# Designing an antibody Fv against the BRDT bromodomain

The target is the bromodomain of human bromodomain testis-specific protein (BRDT): VKVTEQLRHCSEILKEMLAKKHFSYAWPFYNPVDVNALGLHNYYDVVKNPMDLGTIKEKMDNQEYKDAYKFAADVRLMFMNCYKYNPPDHEVVTMARMLQDVFETHFSKI

The starting Fv, with its heavy chain (HC) and light chain (LC) each numbered sequentially: VH: QVQLQESGPGLVKPSQTLSLTCSFSGFSLTDMFIAVGWIRQPSGKGLEWLAHIYGNDRKYYNPSLKSRLTISKDTSKNQVSLKITSVTAADTAVYFCARILALKPYVDSWGQGTLVTVSS VL: DIQMTQSTSSLSASVGDRVTITCRASQSGRYFINWYQQKPGKAVKLLIYWTDDLESGVPSRFSGSGSGTDYTLTISSLQQEDFATYFCQQIRNFRLTFGQGTKLEIK

Computed backbone of the complex, before any changes:
Amino acid sequence: VKVTEQLRHCSEILKEMLAKKHFSYAWPFYNPVDVNALGLHNYYDVVKNPMDLGTIKEKMDNQEYKDAYKFAADVRLMFMNCYKYNPPDHEVVTMARMLQDVFETHFSKI
Amino acid sequence: QVQLQESGPGLVKPSQTLSLTCSFSGFSLTDMFIAVGWIRQPSGKGLEWLAHIYGNDRKYYNPSLKSRLTISKDTSKNQVSLKITSVTAADTAVYFCARILALKPYVDSWGQGTLVTVSS
Amino acid sequence: DIQMTQSTSSLSASVGDRVTITCRASQSGRYFINWYQQKPGKAVKLLIYWTDDLESGVPSRFSGSGSGTDYTLTISSLQQEDFATYFCQQIRNFRLTFGQGTKLEIK
């Protein structure tokens, strides 16, 4: 009933996070972290469950989210991975906070 | 007005270290979202990104060259330097200084480039 | 590591022609392709950013498009000053990758 409507709103939130108007700070989160390209040899020691917006979109398109809270858990996992791995003064942490503000603002209205 | 100018040795012998300096004006390299870096172009070939450094001293290197590259900045002098160790003829190229904006993200300003030839 | 391939290294065309230059990413994903123009003796110039946005001061005959792995730069009516080398570029994980370049020559 309300779950189907909430998942539709989640899809709209995801579309918003991927929109050009957020691109300037969202782009680091579009694809899975490439540990070889970044030389992040300890990444998987710190981040046990990698997550990114591309993977979230794929899961949404394949109807893998049973409710809005499962969707939000993946979005928040993506941000927590960033905060856990990186020092607080890393530019990507600031970009994650900017994008998370977009997410939490929209998600609070569901 | 943003300007970037490269200076380098012109000629370097094989196995030596190539040192390049970029002097820039019109901005200060203090913002965590603004970087200055290096892109090179061998004669008749494409552009190859080498490294860049942000105002918070965060550094990124081309992984295929990382063991040979060192980038550093001197914020008070508005300068960024690149060293390439153990050079060979393959390092002969025009070397460009570039400003990279992480919140755009693209290269918004380029220097005119400086030719470095590796030859005995 | 992501490679950007411009399959055509040199392209001949006449003033007034419509020209399309292509760029392909080696892996699937969401990319933001920027396009640059290089002329001998001049600084490299940004033309198109974020795949299809025109940089300030760039003539409207230039346009960009694409998605997935395939991207194009189009010049709708080629002018004498457009003969140059064109590079696509992407950023991922704070690392930049350029295509090999396409040299646009007068026919």
């Amino acid at each position: 009933v309300k779950v189907t409507e909430q998942l539709r709103h989640c899809s709209e939130i995801l579309k918003e996070m991927l929109a050009k108007k957020h691109f300037s700070y969202a782009w680091p989160f579009y694809n899975p972290v490439d540990v070889n390209a970044l030389g992040l040899h300890n990444y998987y020691d710190v981040v046990k469950n990698p997550m990114d917006l591309g993977t979230i979109k794929e899961k949404m398109d394949n109807q893998e989210y049973k409710d809005a809270y499962k969707f939000a858990a993946d979005v928040r996992l993506m941000f927590m991975n960033c905060y856990k791995y990186n020092p607080p003064d890393h530019e990507v942490v600031t970009m994650a906070r900017m994008l998370q503000d977009v997410f939490e603002t929209h998600f609070s209205k569901i | 007005q943003v300007q970037l100018q490269e200076s380098g040795p012109g000629l370097v012998k094989p196995s030596q270290t190539l040192s390049l300096t970029c002097s820039f004006s019109g901005f200060s390299l203090t913002d965590m979202f603004i970087a200055v870096g290096w892109i090179r172009q061998p004669s008749g070939k494409g552009l190859e990104w080498l490294a860049h450094i942000y105002g918070n001293d965060r550094k990124y290197y081309n992984p295929s060259l990382k063991s040979r590259l060192t980038i550093s900045k001197d914020t008070s002098k508005n300068q960024v330097s690149l060293k390439i160790t153990s050079v060979t003829a393959a390092d002969t190229a025009v070397y460009f200084c570039a400003r990279i904006l992480a919140l755009k993200p693209y290269v918004d300003s380029w220097g005119q480039g400086t030719l470095v030839t590796v030859s005995s | 590591d992501i490679q950007m391939t411009q399959s055509t290294s040199s392209l001949s065309a006449s003033v007034g022609d419509r020209v399309t230059i292509t760029c392909r990413a080696s892996q699937s994903g969401r990319y933001f392709i920027n396009w640059y123009q290089q002329k001998p003796g001049k600084a490299v110039k940004l033309l198109i950013y974020w795949t299809d946005d025109l940089e300030s001061g760039v003539p409207s005959r230039f346009s960009g498009s694409g998605s997935g792995t395939d991207y194009t730069l189009t010049i709708s009516s080629l002018q004498q000053e457009d003969f140059a080398t064109y590079f696509c570029q992407q950023i991922r994980n704070f690392r930049l990758t350029f295509g090999q370049g396409t040299k646009l020559e007068i026919k």

All structures and outcomes described here come from computational predictions rather than measurements.

Variant 1. With HC K104L and LC R30I, the Fv is predicted to bind more weakly than the starting sequence, which remains the parent. LC I30 keeps the arginine's packing against target L18 and Y30 and its backbone hydrogen bond to target N31, but a nonpolar side chain cannot replace the hydrogen bond to the target L18 backbone. HC 104 only grazes the target as either lysine or leucine. Either substitution could be responsible.

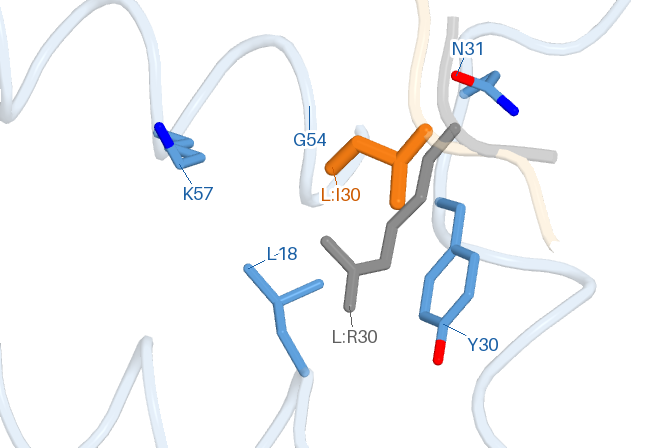
LC R30I, with the old side chain in gray, the new one in orange, and target residues including L18, Y30 and N31 in blue. Here and below, any dashes link polar atoms that lie close in one sampled model; the text follows the consensus of the predictions, so the two can differ.

Variant 2. HC A102E and LC D53E leave predicted binding about the same, and neither is kept. In CDR-H3, the glutamate adds packing against target W27, E91 and M95, but its negative charge sits close to that of E91, which may cancel the benefit. LC E53 preserves the aspartate's salt bridge to target K20.

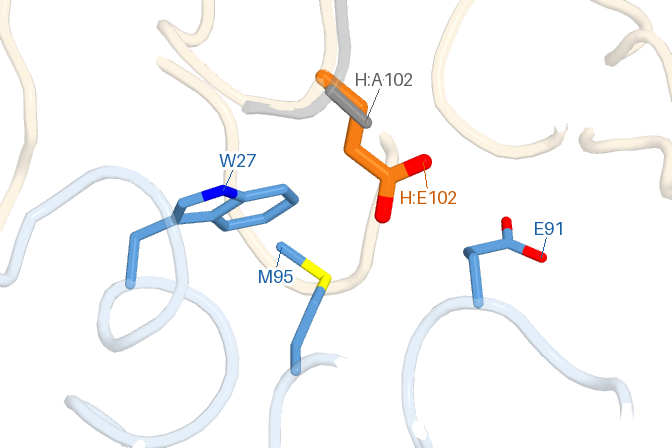
HC A102E beside target W27, E91 and M95.

Variant 3. Combining HC F33V with HC R58H gives much weaker predicted binding, so the parent sequence stands. In the parent, HC F33 lies against target E91, T94 and M95, while HC R58 forms salt bridges with target D89 and E91. The variant cannot be placed reliably on the target, so its contacts are unknown. Giving up both an aromatic ring and a positive charge at this acidic patch is a plausible cause.

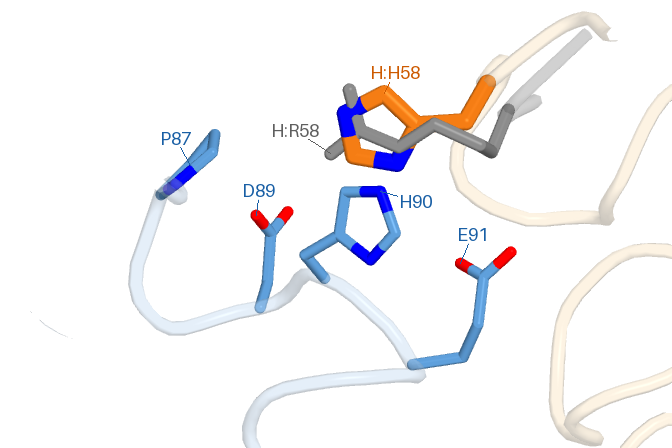
HC R58H near target D89, H90 and E91.

Variant 4. HC Y60V and LC W50F make little difference to predicted binding and are dropped. The valine loses the tyrosine's hydrogen bonds to target H90 and E91, while the smaller ring at LC 50 still meets target K20 and F23 but no longer reaches S24. HC Y54 picks up a hydrogen bond to target E91, perhaps compensating.

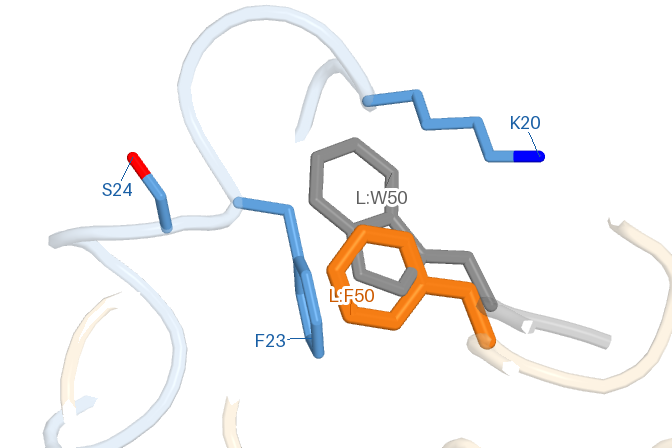
LC W50F with target K20, F23 and S24.

Variant 5. The Fv carrying HC A102L and LC F32I is predicted to bind more tightly and becomes the parent sequence. HC L102 keeps the alanine's backbone hydrogen bond to target W27. In CDR-L1, I32 retains the phenylalanine's contacts with target F23 and Y30 and also reaches W27. A branched aliphatic side chain may fit among these rings better than another ring does, though the two substitutions cannot be credited separately.

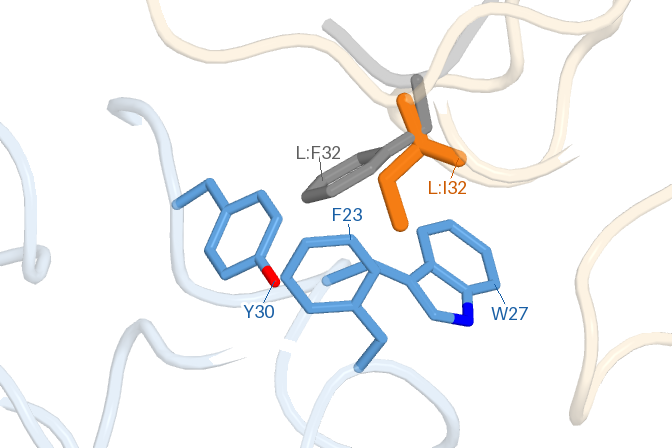
LC F32I among target F23, W27 and Y30.

Variant 6. After HC M32S and HC P105A, predicted binding is essentially unchanged, and the parent sequence stays. The serine touches target E91 as the methionine does, and the alanine takes over the proline's contact with target W27. Small side chains seem sufficient to maintain these contacts.

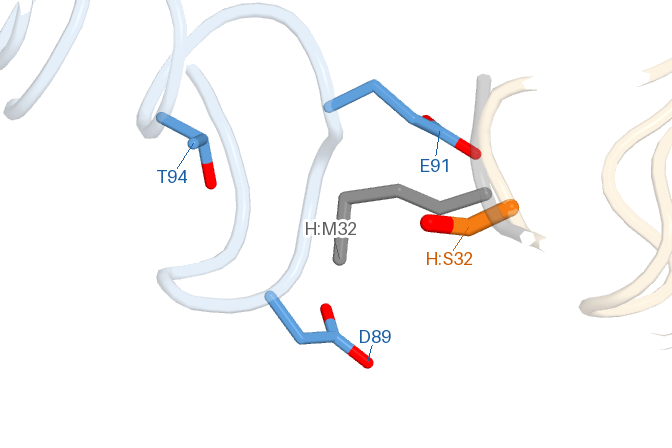
HC M32S near target D89, E91 and T94.

Variant 7. Pairing LC R30I with LC I91M yields an Fv predicted to bind about as well as the parent sequence, which is retained. LC I30 loses the arginine's contacts with target L18 while holding on to Y30 and N31. LC M91, flexible and still hydrophobic, rests against target W27 as the isoleucine does. The hydrogen bond to target L18 appears dispensable in this setting.

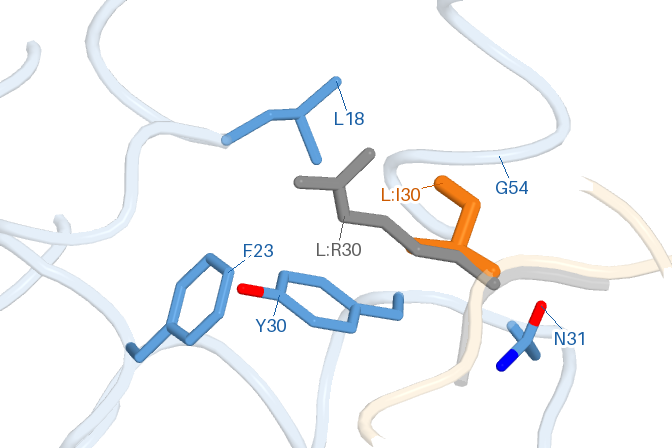
LC R30I alongside target L18, F23, Y30 and N31.

Variant 8. LC D52E together with LC F94L weakens predicted binding, and both are discarded. Despite keeping its charge, LC E52 loses the salt bridge to target K20, suggesting that side-chain length matters. In CDR-L3, F94 spans target W27, P28 and V92, whereas the smaller leucine reaches only W27. Either loss could account for the decline.

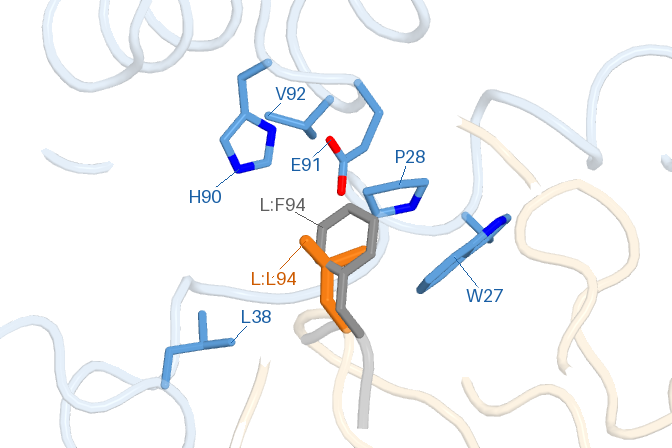
LC F94L with target W27, P28, L38 and V92.

Variant 9. With HC I100L and LC I91F, the Fv is predicted to bind more weakly, so neither carries forward. HC 100 has no consistent target contact in either form, and LC 91 meets target W27 in both, so their own contacts do not explain the result. LC I32, W50 and F94 lose some packing, hinting that the bulkier ring may disturb the surrounding loops.

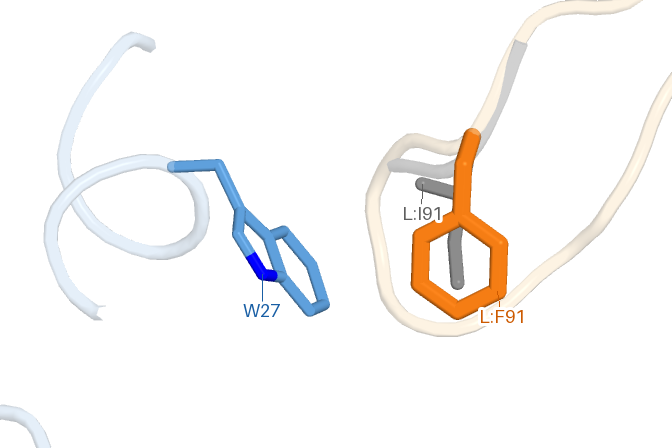
LC I91F next to target W27.

Variant 10. HC L103Q and LC N93H produce no clear change in predicted binding and are set aside. The polar glutamine keeps the leucine's contact with target S24 but loses the hydrophobic M95. Where LC N93 touches only target L38, histidine adds packing against V33 and D34 and hydrogen bonds to the backbone of P32 and D34. Losses elsewhere, including the contact between LC F94 and target P28, may offset these gains.

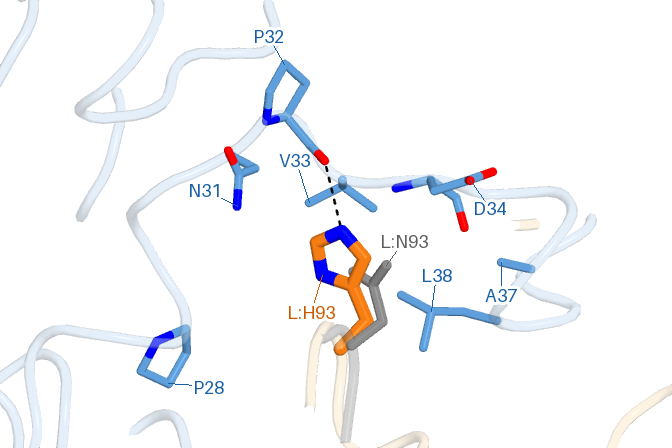
LC N93H along target P32, V33, D34 and L38.

Variant 11. Introducing LC R30N and LC R92Y leads to weaker predicted binding, leaving the parent sequence in place. The short asparagine hydrogen bonds to the target Y30 backbone but no longer reaches L18. The tyrosine keeps the contact with target N31 and adds others with P32 and D34, while LC R95 loses its hydrogen bond to target A37 and its packing against L38. These mixed changes offer no single explanation.

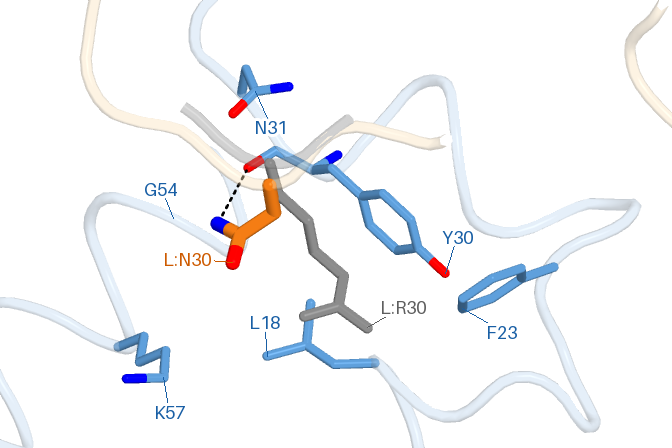
LC R30N near target L18, Y30 and N31.

Variant 12. The combination of LC R30I and LC N93D is predicted to bind more tightly, and both enter the parent sequence. LC I30 lies against target L18 and Y30 and keeps the backbone hydrogen bond to N31. LC D93 still touches target L38 and now hydrogen bonds to the backbone of target D34, despite their like charges. LC R95 also forms a salt bridge with that target aspartate, possibly easing the repulsion. Since the earlier pairs containing LC R30I bring no gain, this network is the likelier source, although LC N93D is not tested alone.

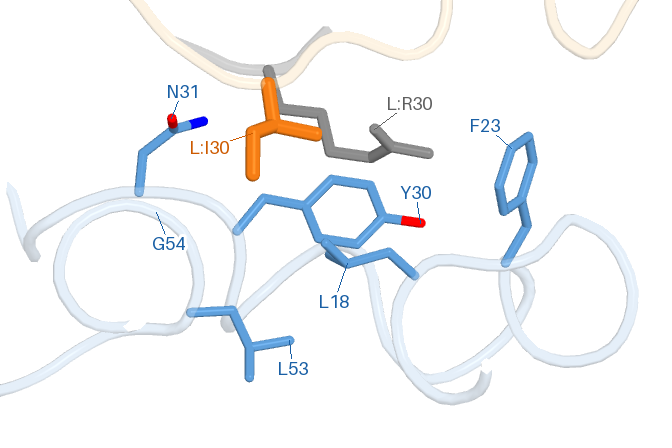
LC R30I with target L18, F23, Y30 and N31.

Variant 13. Predicted binding weakens with HC L103H and LC W50I, and neither is adopted. HC L103 packs against target S24 and M95, which the more polar histidine only brushes. LC I50 keeps the tryptophan's contact with target F23 and adds K20. The looser fit at HC 103 may contribute, as may the lost salt bridge between HC R58 and target D89.

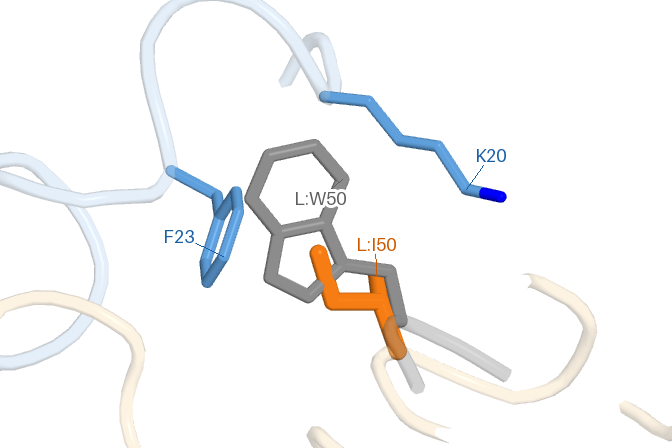
LC W50I beside target K20 and F23.

Variant 14. HC M32K plus LC I91M leaves predicted binding level with the parent sequence, which is kept. The lysine maintains packing against target E91 and adds a hydrogen bond to T94, but forms no salt bridge with the nearby acids. LC M91 again preserves the contact with target W27. LC D93 loses its hydrogen bond to target D34, which may balance any gain.

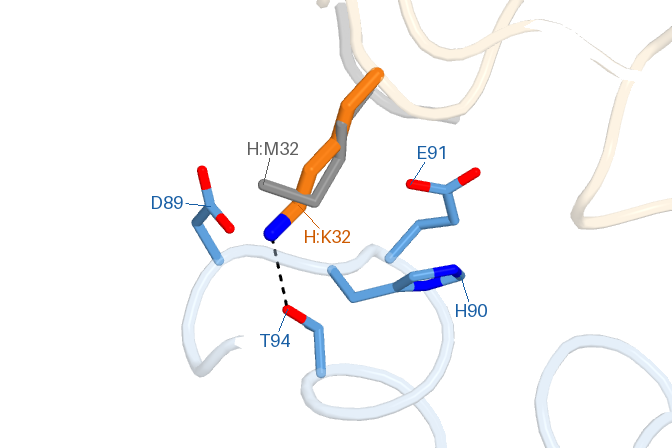
HC M32K with target D89, H90, E91 and T94.

Variant 15. An Fv with LC D53Q and LC F94Y is predicted to bind more weakly and is not taken forward. Neutral glutamine cannot keep the aspartate's salt bridge to target K20. The tyrosine leaves the phenylalanine's site on target W27, P28 and V92 and touches L38 instead, perhaps because its hydroxyl is poorly suited to that nonpolar surface.

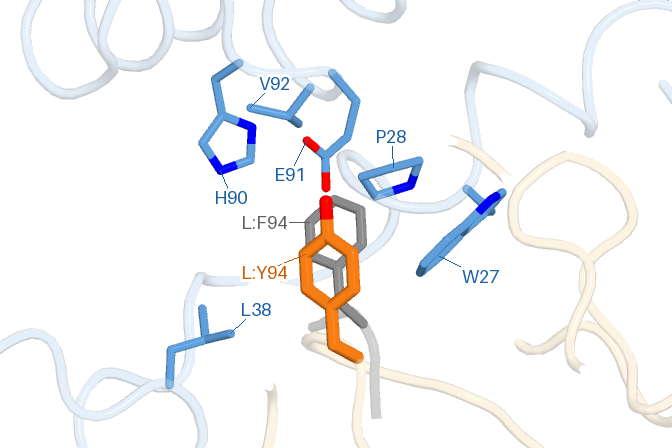
LC F94Y among target W27, P28, L38 and V92.

Variant 16. HC Y54L and HC P105I tighten predicted binding, and both join the parent sequence. In CDR-H2, the leucine settles against target E91, which the tyrosine hardly reaches. In CDR-H3, the isoleucine covers target F23 as well as the W27 that proline contacts. Better packing at either site may outweigh the contacts that HC L102 and L103 lose with target M95.

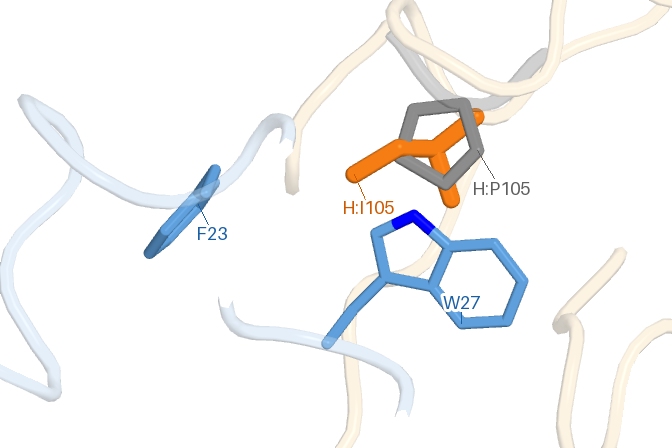
HC P105I beside target F23 and W27.

Variant 17. With LC I32W and LC W50M, the Fv is predicted to bind far more weakly, so the parent sequence is unchanged. The tryptophan keeps the contacts with target F23 and Y30, adds K20 and hydrogen bonds to Y30. The methionine keeps target F23 and also reaches K20. These local contacts do not explain so large a drop. HC L102 loses its packing against target W27 and HC F33 against target E91, so the pair may shift how the whole Fv sits.

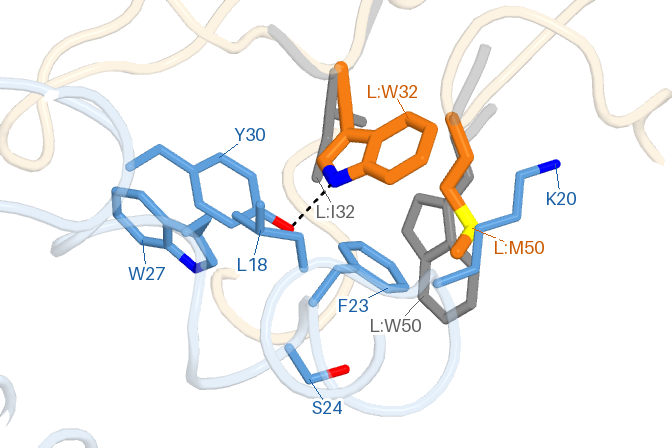
LC I32W and LC W50M with target K20, F23, W27 and Y30.

The best design overall is variant 16, which is predicted to bind far more tightly than the starting Fv and has a confidently modelled interface. It carries HC Y54L, A102L and P105I together with LC R30I, F32I and N93D.

Its sequence is: VH: QVQLQESGPGLVKPSQTLSLTCSFSGFSLTDMFIAVGWIRQPSGKGLEWLAHILGNDRKYYNPSLKSRLTISKDTSKNQVSLKITSVTAADTAVYFCARILLLKIYVDSWGQGTLVTVSS VL: DIQMTQSTSSLSASVGDRVTITCRASQSGIYIINWYQQKPGKAVKLLIYWTDDLESGVPSRFSGSGSGTDYTLTISSLQQEDFATYFCQQIRDFRLTFGQGTKLEIK

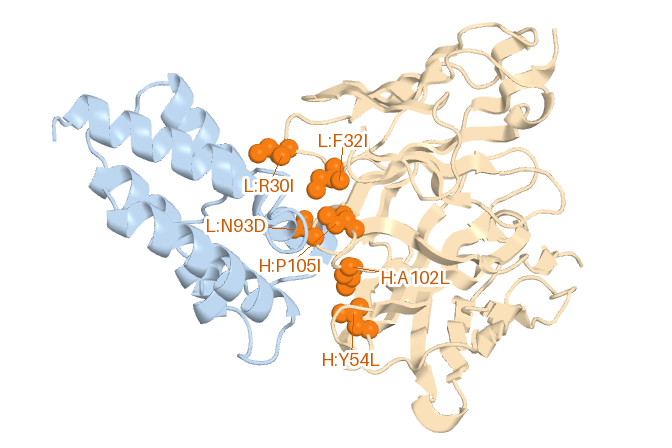
The final complex, with the target in pale blue, the Fv in pale orange and the side chains that differ from the start as orange spheres.

Against this target, the predictions favor branched aliphatic side chains over the aromatic patch formed by target F23, W27 and Y30. Leucine at HC 102 and isoleucine at HC 105, LC 30, LC 32 and LC 91 cover it, with LC W50 alongside. Phenylalanine is favored at LC 94, where it spans target W27, P28 and V92, and at HC 33, against target E91, T94 and M95.

Around that core, the predictions favor well-placed polar partners: aspartates at LC 52 and 53 for target K20, arginine at HC 58 for target D89 and E91, and LC D93 with LC R95 for target D34. HC 32 appears tolerant of different sizes and charges, and LC 91 accepts methionine.

Because the substitutions come in pairs, what to avoid is less certain for any one position. The predictions disfavor variants that put large rings at LC 32 or LC 91, shrink HC F33, swap LC F94 for leucine or tyrosine, or give up the side chains that form salt bridges with target K20 or the D89 and E91 patch. Extra contacts alone do not reliably tighten predicted binding, so each substitution is best judged by what happens across the whole interface.